# Side-chain swaps in an antibody Fv modelled against a DUF6630 family protein

Target, a DUF6630 family protein from Riemerella anatipestifer: MHNGLTFNSDWKVDYDDLSQFISEEIQQEFTIKDKEMWQIAEKIEKESDFTMLNIDTQMDSYSLFICEKSEKERILEIARKLDFPIEAHF

Starting Fv, with heavy (HC) and light (LC) chains each numbered sequentially: VH: EVQLVESGGGLVQPGGSLRLSCAASGFNIRYFIMHWVRQAPGKGLEWVASILTKRGTTYYADSVKGRFTISADTSKNTAYLQMNSLRAEDTAVYYCARTPWFPGLKDYLLDYWGQGTLVTVSS VL: DIQMTQSPSSLSASVGDRVTITCRASQSINNYLAWYQQKPGKAPKLLIYSASKLESGVPSRFSGSRSGTDFTLTISSLQPEDFATYYCQQGGSLPLTFGQGTKVEIK

This is the structural model for those sequences.
């Protein structure tokens, strides 16, 4: 199932697929050399105008999406008020 | 700062055409849902069209379907409403608005609106 | 299509009064309802989203609530700057639909 807005994976992430997803979302080439998801998220913020967030599935899986850094706090605010489980640390 | 600025309104005869623009700043329209909402003089608000800018998916009110086309040019950060076969009842102030969108948000809230542009369809 | 029936169409109230505006959806819309304020000659401004969540920068005298398909906007103590027309909007499905509006006049 692909909706064009999330990257969905179990805990065994295919980092080539993730790199392609990130590159398409931020509209620039993004290469993954790091082993941990938090490092990848940090690199996105350092190298682009974007950030990566996770929807907590309450399972051993990821549902990742990309938004602009300038919208991060707005999205987290709305999600928190709606009790929708978006997390910035994962 | 988020801003939406509409332009392209004016006086047009029935059957004519106009193209409205909604120039966005302070955010990238690619990652938002953009809407057109109109208000006839002294009347309430009526939704006209929406575009899921990233996918390019478009939706229209029945009253404008087949006559109006919503589009977006992400390189210019601008949404458009092409209005053809205009009728007197299309006379309104046309607003653009945005919905912040992230996966799982199912509420089409309109958090920022432009100032509007007046379209008058009259002989 | 989901009809939004808003009442009253207009009301007059004094500064300091508690004002209540209601909106009824023709079918379930969950809590996907927003309230807007529109002053003459200006664009609408978001006050409340998801039935009860106050938008940032909106005064706390504004509140929203839901009971089934009935939604209420309350202004706890009306101020002179609250003279405006108020609209509800369902945002759960397309077409997006608005109530017909409530004009609040301050006496």
């Amino acid at each position: 199932m692909h909706n064009g807005l999330t990257f969905n994976s179990d805990w065994k992430v295919d980092y080539d697929d993730l790199s392609q997803f990130i590159s398409e979302e931020i509209q620039q080439e993004f290469t993954i050399k790091d082993k941990e998801m938090w490092q990848i998220a940090e690199k996105i913020e350092k190298e682009s105008d974007f950030t990566m967030l996770n929807i907590d599935t309450q399972m051993d899986s990821y549902s990742l999406f990309i938004c602009e850094k300038s919208e991060k706090e707005r999205i987290l605010e709305i999600a928190r008020k709606l009790d929708f489980p978006i997390e910035a640390h994962f | 700062e988020v801003q939406l600025v509409e332009s392209g309104g004016g006086l047009v005869q029935p059957g004519g055409s106009l193209r409205l623009s909604c120039a966005a700043s302070g955010f990238n329209i690619r990652y938002f849902i953009m809407h057109w909402v109109r208000q006839a003089p002294g009347k309430g608000l009526e939704w006209v069209a929406s575009i899921l800018t990233k996918r390019g998916t478009t939706y229209y009110a029945d009253s404008v379907k087949g006559r109006f086309t919503i589009s977006a040019d992400t390189s210019k950060n601008t949404a458009y409403l092409q209005m053809n076969s205009l009728r007197a009842e299309d006379t309104a102030v046309y607003y653009c608005a945005r919905t912040p969108w992230f996966p799982g948000l199912k509420d089409y809230l309109l958090d920022y609106w432009g100032q509007g542009t007046l379209v008058t369809v009259s002989s | 299509d989901i009809q939004m029936t808003q009442s009253p169409s207009s009301l007059s109230a004094s500064v300091g009064d508690r004002v209540t505006i209601t909106c009824r959806a023709s079918q379930s819309i969950n809590n996907y309802l927003a309230w807007y304020q529109q002053k003459p000659g200006k664009a609408p401004k978001l006050l409340i989203y998801s039935a009860s969540k106050l938008e940032s920068g909106v005064p706390s005298r504004f509140s929203g609530s839901r009971s089934g398909t009935d939604f209420t906007l309350t202004i706890s103590s009306l101020q002179p700057e609250d003279f405006a027309t108020y609209y509800c909007q369902q945002g759960g499905s397309l077409p997006l639909t608005f109530g017909q509006g409530t004009k609040v006049e301050i006496k």

All structures and binding outcomes were predictions drawn from modelled interfaces, and none was measured.

## Round 1: HC P103Q and LC Y49A/K53Q

HC Pro103, in CDR-H3, packed against Thr6 and Phe65 (residues without a chain label belong to the target). Framework LC Tyr49 touched Ile78, while LC Lys53 in CDR-L2 contacted Lys81 and Leu82 and hydrogen-bonded to the Lys81 backbone. The combination was predicted to be deleterious. No reliable pose emerged, and no single swap could be blamed. The starting design remained the incumbent, the best so far.

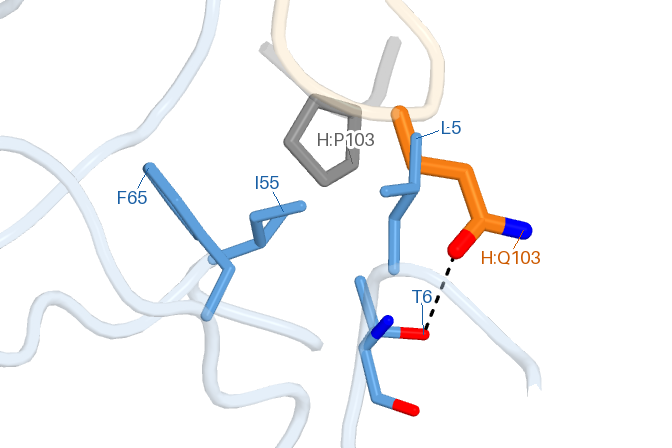
HC P103Q near Thr6, Ile55 and Phe65, with the old side chain gray, the new one orange and target residues blue. Dashes in these pictures mark polar contacts in a single prediction; the text counts only contacts that most of the models share.

## Round 2: HC Y31M/G104R/L109M

HC Tyr31, in CDR-H1, hydrogen-bonded to the Glu25 backbone and lay against Phe50 and Glu68. In CDR-H3, HC Gly104 grazed Phe84 and HC Leu109 had no persistent contact. Predicted affinity decreased, and the swaps were discarded. The pose was uncertain, but losing the tyrosine hydroxyl or crowding the glycine site could have contributed.

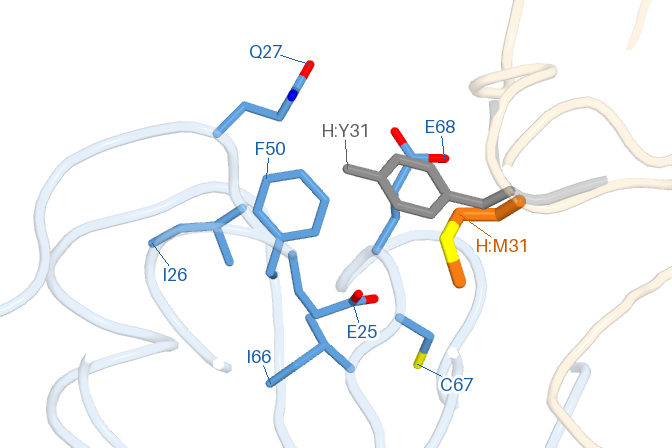
HC Y31M laid onto the earlier pose, near Glu25, Phe50 and Glu68.

## Round 3: HC L109P

HC Leu109, which made no lasting contact with the target, was changed alone. Proline was predicted to destabilize the complex and was not kept. The model gave no dependable pose, and lost contacts offered no explanation. Proline restricts the backbone and lacks an amide hydrogen, so it may have distorted CDR-H3.

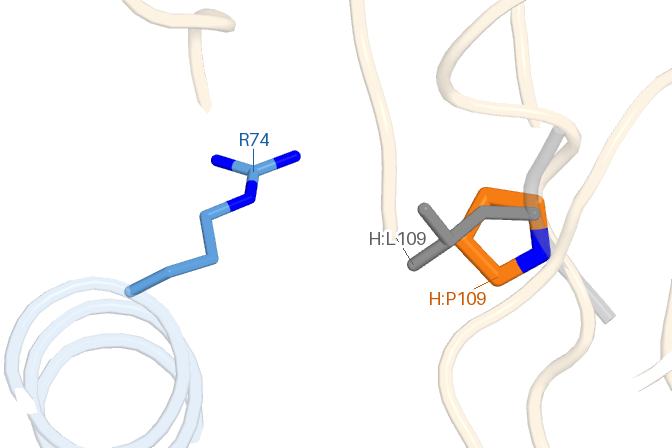
HC L109P laid onto the earlier pose, near Arg74.

## Round 4: HC F27W/F32L/L105F

In CDR-H1, HC Phe27 brushed Glu68 and Glu71, and HC Phe32 packed against Glu71. HC Leu105 in CDR-H3 only just reached Leu82. The set was predicted to be beneficial and became the incumbent. HC Trp27 hydrogen-bonded to Glu71, the HC Leu32 backbone bonded to Asn3, and HC Phe105 rested on Ile78 and Leu82. Fuller coverage of this nonpolar helix face may have helped, although the three effects were not separated.

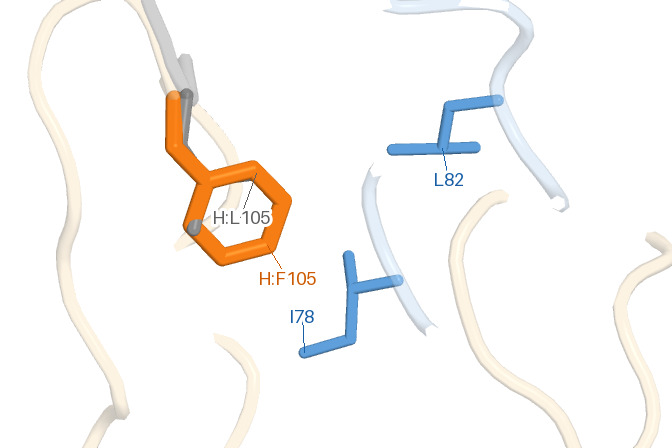
HC L105F beside Ile78 and Leu82.

## Round 5: HC N28D

HC Asn28, in CDR-H1, lay against Glu68 and formed a backbone hydrogen bond with it. Predicted affinity fell sharply with aspartate, so the incumbent stood. No trustworthy pose was obtained. Because the two side chains are similar in size, repulsion between the new carboxylate and Glu68 was a plausible cause.

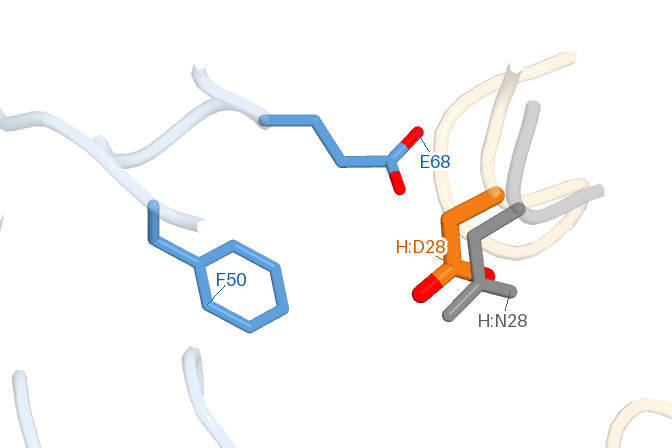
HC N28D laid onto the earlier pose, near Phe50 and Glu68.

## Round 6: HC R55P

HC Arg55, in CDR-H2, packed against Asn3. The swap was predicted to stabilize the complex and was carried forward. HC Pro55 had no steady contact, while HC Tyr31 gained a hydrogen bond to Glu25 and stopped packing on Glu68. The benefit was probably indirect, perhaps arising from a stiffer loop.

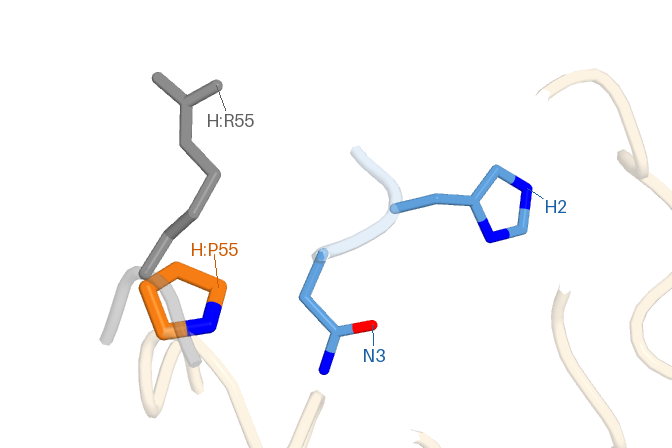
HC R55P near His2 and Asn3.

## Round 7: HC F102V

HC Phe102, in CDR-H3, sat among Phe65, Ile75, Ile78, Phe84 and Ile86. Valine was predicted to be strongly deleterious and was rejected. It no longer reached Phe65 or Ile78. Elsewhere, HC Asn28 lost its packing on Glu68, and HC Arg30 lost Gln27 and its bond to the Glu25 backbone. Valine was apparently too small to fill this hydrophobic pocket.

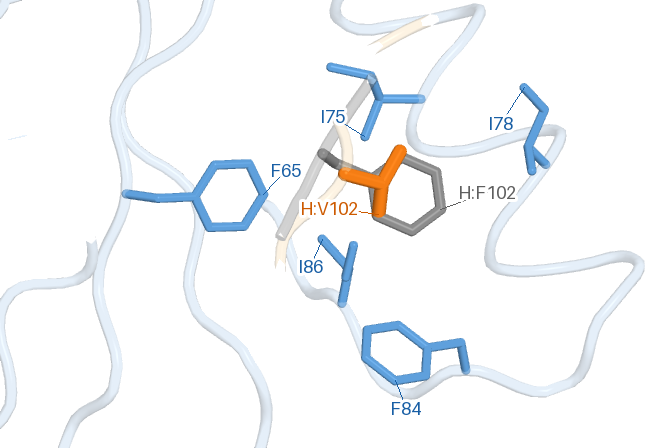
HC F102V among Phe65, Ile75, Ile78, Phe84 and Ile86.

## Round 8: HC W27F

HC Trp27 by now only skimmed Ser70 and Glu71. Restoring phenylalanine was predicted to be neutral, and tryptophan stayed. HC Phe27 made the same marginal contacts, which suggested that the gain in round 4 owed more to the other two swaps.

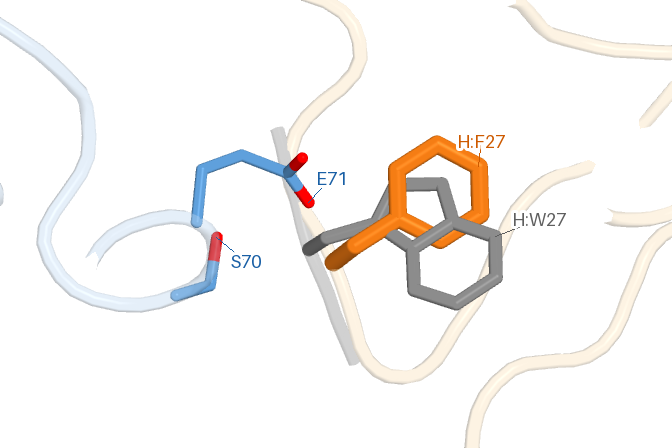
HC W27F next to Ser70 and Glu71.

## Round 9: HC P103Q

HC Pro103, resting on Thr6 and Phe65, was this time swapped alone. A large decrease in predicted affinity followed, and proline was retained. HC Gln103 touched and hydrogen-bonded to Thr6 but lost Phe65, and the pose shifted. HC Gly26 and HC Trp27 picked up Arg74, the latter also Ile75, while HC Asn28 and HC Arg30 lost contacts. The new polar bonds seemingly could not replace proline's nonpolar fit and rigidity. This swap might also have sufficed to explain round 1.

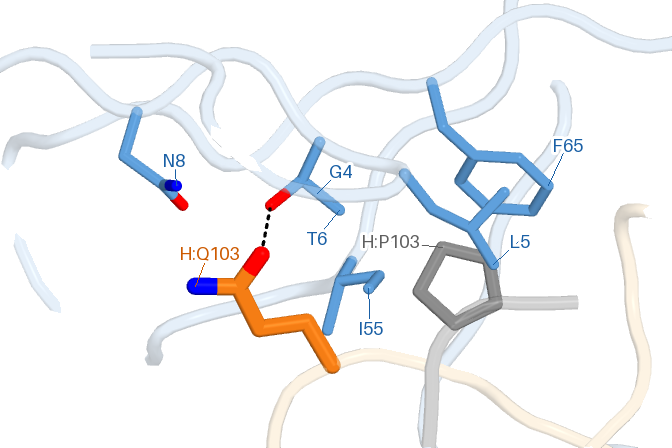
HC P103Q near Thr6, Ile55 and Phe65.

## Round 10: HC L32I/L52Y/F105V

HC Leu32 packed against Glu71, HC Leu52 in CDR-H2 against Met1, and HC Phe105 against Ile78 and Leu82. Together the swaps were predicted to destabilize the complex, leaving the incumbent in place. None of the new residues held a steady contact, and LC Lys53 lost Leu82. New packing of HC Lys54 on Leu5 and HC Phe102 on Ala79 evidently did not compensate. Valine's short reach was one possible cause among the three swaps.

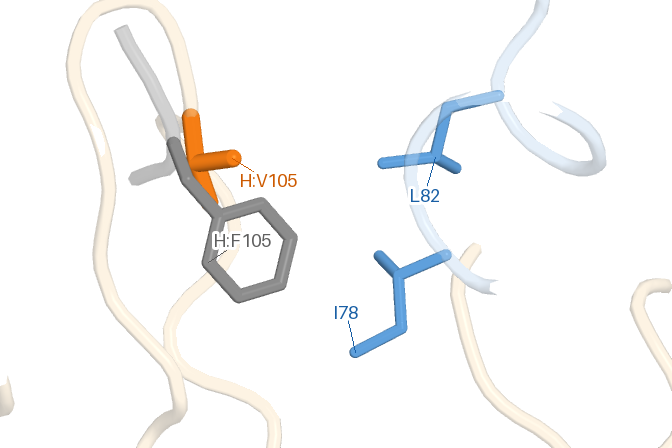
HC F105V near Ile78 and Leu82.

## Round 11: HC Y31H

HC Tyr31 hydrogen-bonded to both the backbone and side chain of Glu25 and packed against Phe50. Predicted affinity was essentially unchanged with histidine, so tyrosine remained. HC His31 kept the Phe50 packing and the bond to the Glu25 side chain, and its own backbone bonded to Glu68. Either polar aromatic ring appeared to suit the site.

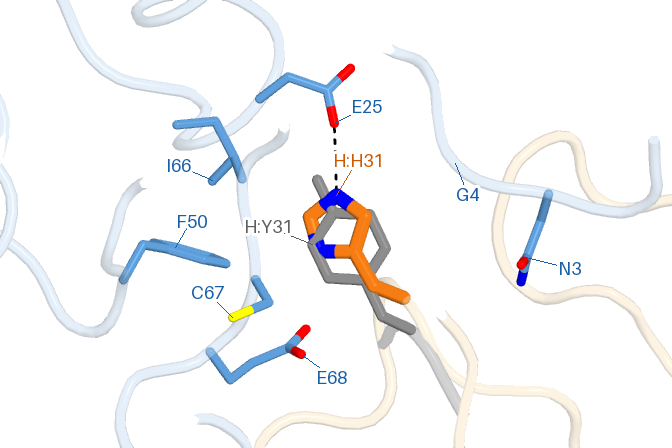
HC Y31H near Glu25, Phe50 and Glu68.

## Round 12: HC N28G

In the incumbent, HC Asn28 still packed against Glu68. Predicted affinity increased with glycine, and the swap was adopted. HC Gly28 made only glancing contact with Glu68 and Ser70, so added contacts did not explain the gain. Taken with round 5, this suggested that the site beside Glu68 preferred little bulk and no negative charge, though backbone freedom may also have mattered.

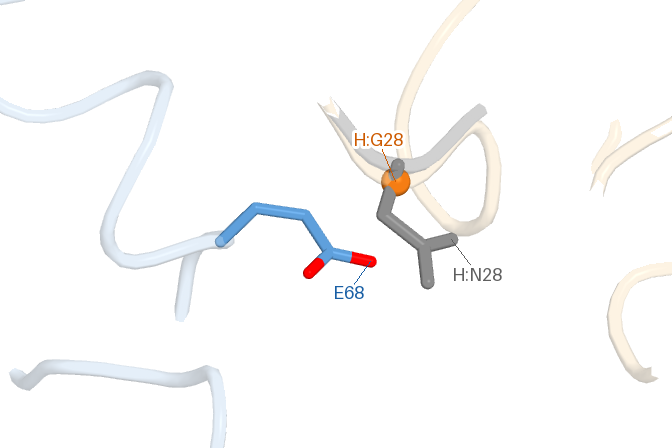
HC N28G beside Glu68.

## Round 13: HC F102V

Valine was tried again in the HC Gly28 background, where HC Phe102 still touched Phe65, Ile75, Ile78, Phe84 and Ile86. It was predicted to destabilize the complex severely and was dropped. Only the Phe84 contact survived, and HC Leu32 lost Glu71, reinforcing the inference that the pocket needed a large side chain.

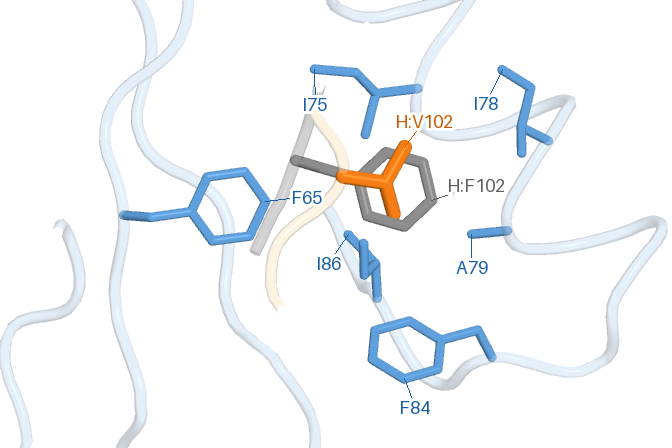
HC F102V among Phe65, Ile75, Ile78, Phe84 and Ile86.

## Round 14: HC R98K/F102L/F105M

HC Arg98, in CDR-H3, formed a salt bridge with Glu71 close to the like-charged Arg74. HC Phe102 filled its pocket, and HC Phe105 covered Ile78 and Leu82. The combination was predicted to be highly deleterious, and the incumbent held. The variant could not be placed with confidence. Charge and hydrophobicity were conserved, so side-chain shape may have mattered, particularly the loss of two rings, but individual effects were unresolved.

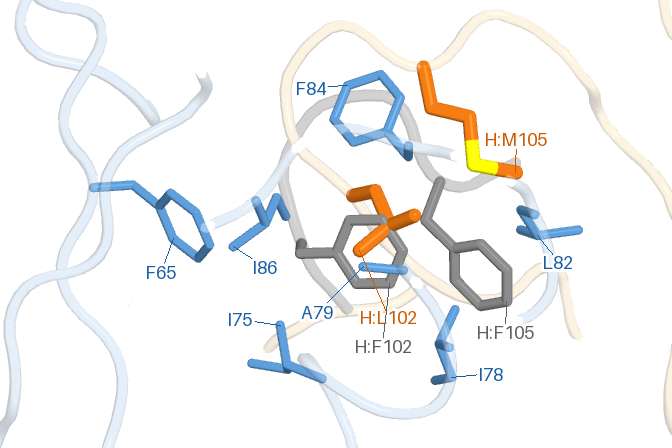
HC F102L/F105M near Phe65, Ile75, Ile78, Leu82, Phe84 and Ile86.

## Round 15: HC P100G

HC Pro100, in CDR-H3, packed against Ile78. Glycine brought a steep drop in predicted affinity and was not retained. It made no stable contact, and HC Pro103 lost Ile55, although HC Phe102 gained Ala79 and HC Tyr108 bonded to the Met1 backbone. Removing the ring probably both uncovered Ile78 and loosened the loop.

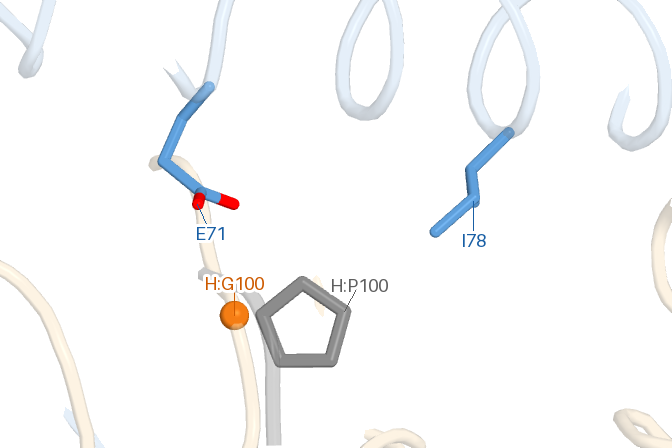
HC P100G near Glu71 and Ile78.

## Final design

The best design was the incumbent from round 12, carrying HC F27W/N28G/F32L/R55P/L105F and an unchanged LC. Its predicted affinity was far above that of the start, and its modelled interface was moderately confident.

Final sequence: VH: EVQLVESGGGLVQPGGSLRLSCAASGWGIRYLIMHWVRQAPGKGLEWVASILTKPGTTYYADSVKGRFTISADTSKNTAYLQMNSLRAEDTAVYYCARTPWFPGFKDYLLDYWGQGTLVTVSS VL: DIQMTQSPSSLSASVGDRVTITCRASQSINNYLAWYQQKPGKAPKLLIYSASKLESGVPSRFSGSRSGTDFTLTISSLQPEDFATYYCQQGGSLPLTFGQGTKVEIK

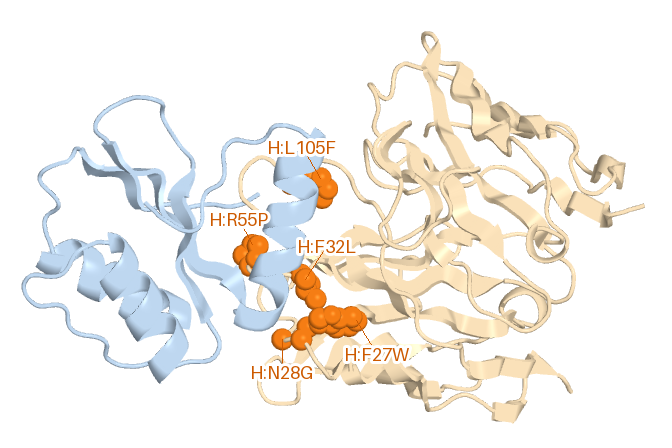
The final complex, with the target pale blue, the binder pale orange and side chains that differ from the start as orange spheres.

## What the predictions favored

The predictions favored a hydrophobic, conformationally restrained CDR-H3. This meant a large ring at HC 102 for the pocket of Phe65, Ile75, Ile78, Phe84 and Ile86, with prolines at HC 100 against Ile78 and HC 103 against Thr6, Ile55 and Phe65. Phenylalanine at HC 105 also covered Ile78 and Leu82, though it was never tested alone.

Around this core, the models favored tyrosine or histidine at HC 31 for Glu25 and Phe50, glycine at HC 28 and proline at HC 55. Salt bridges joined HC Lys54 to Glu25, HC Arg98 to Glu71, and both HC Asp111 and LC Glu55 to Arg74, but their individual value was not established.

The predictions argued against shrinking HC Phe102, swapping the CDR-H3 prolines for flexible or polar residues, introducing proline at HC 109, and placing a negative charge beside Glu68.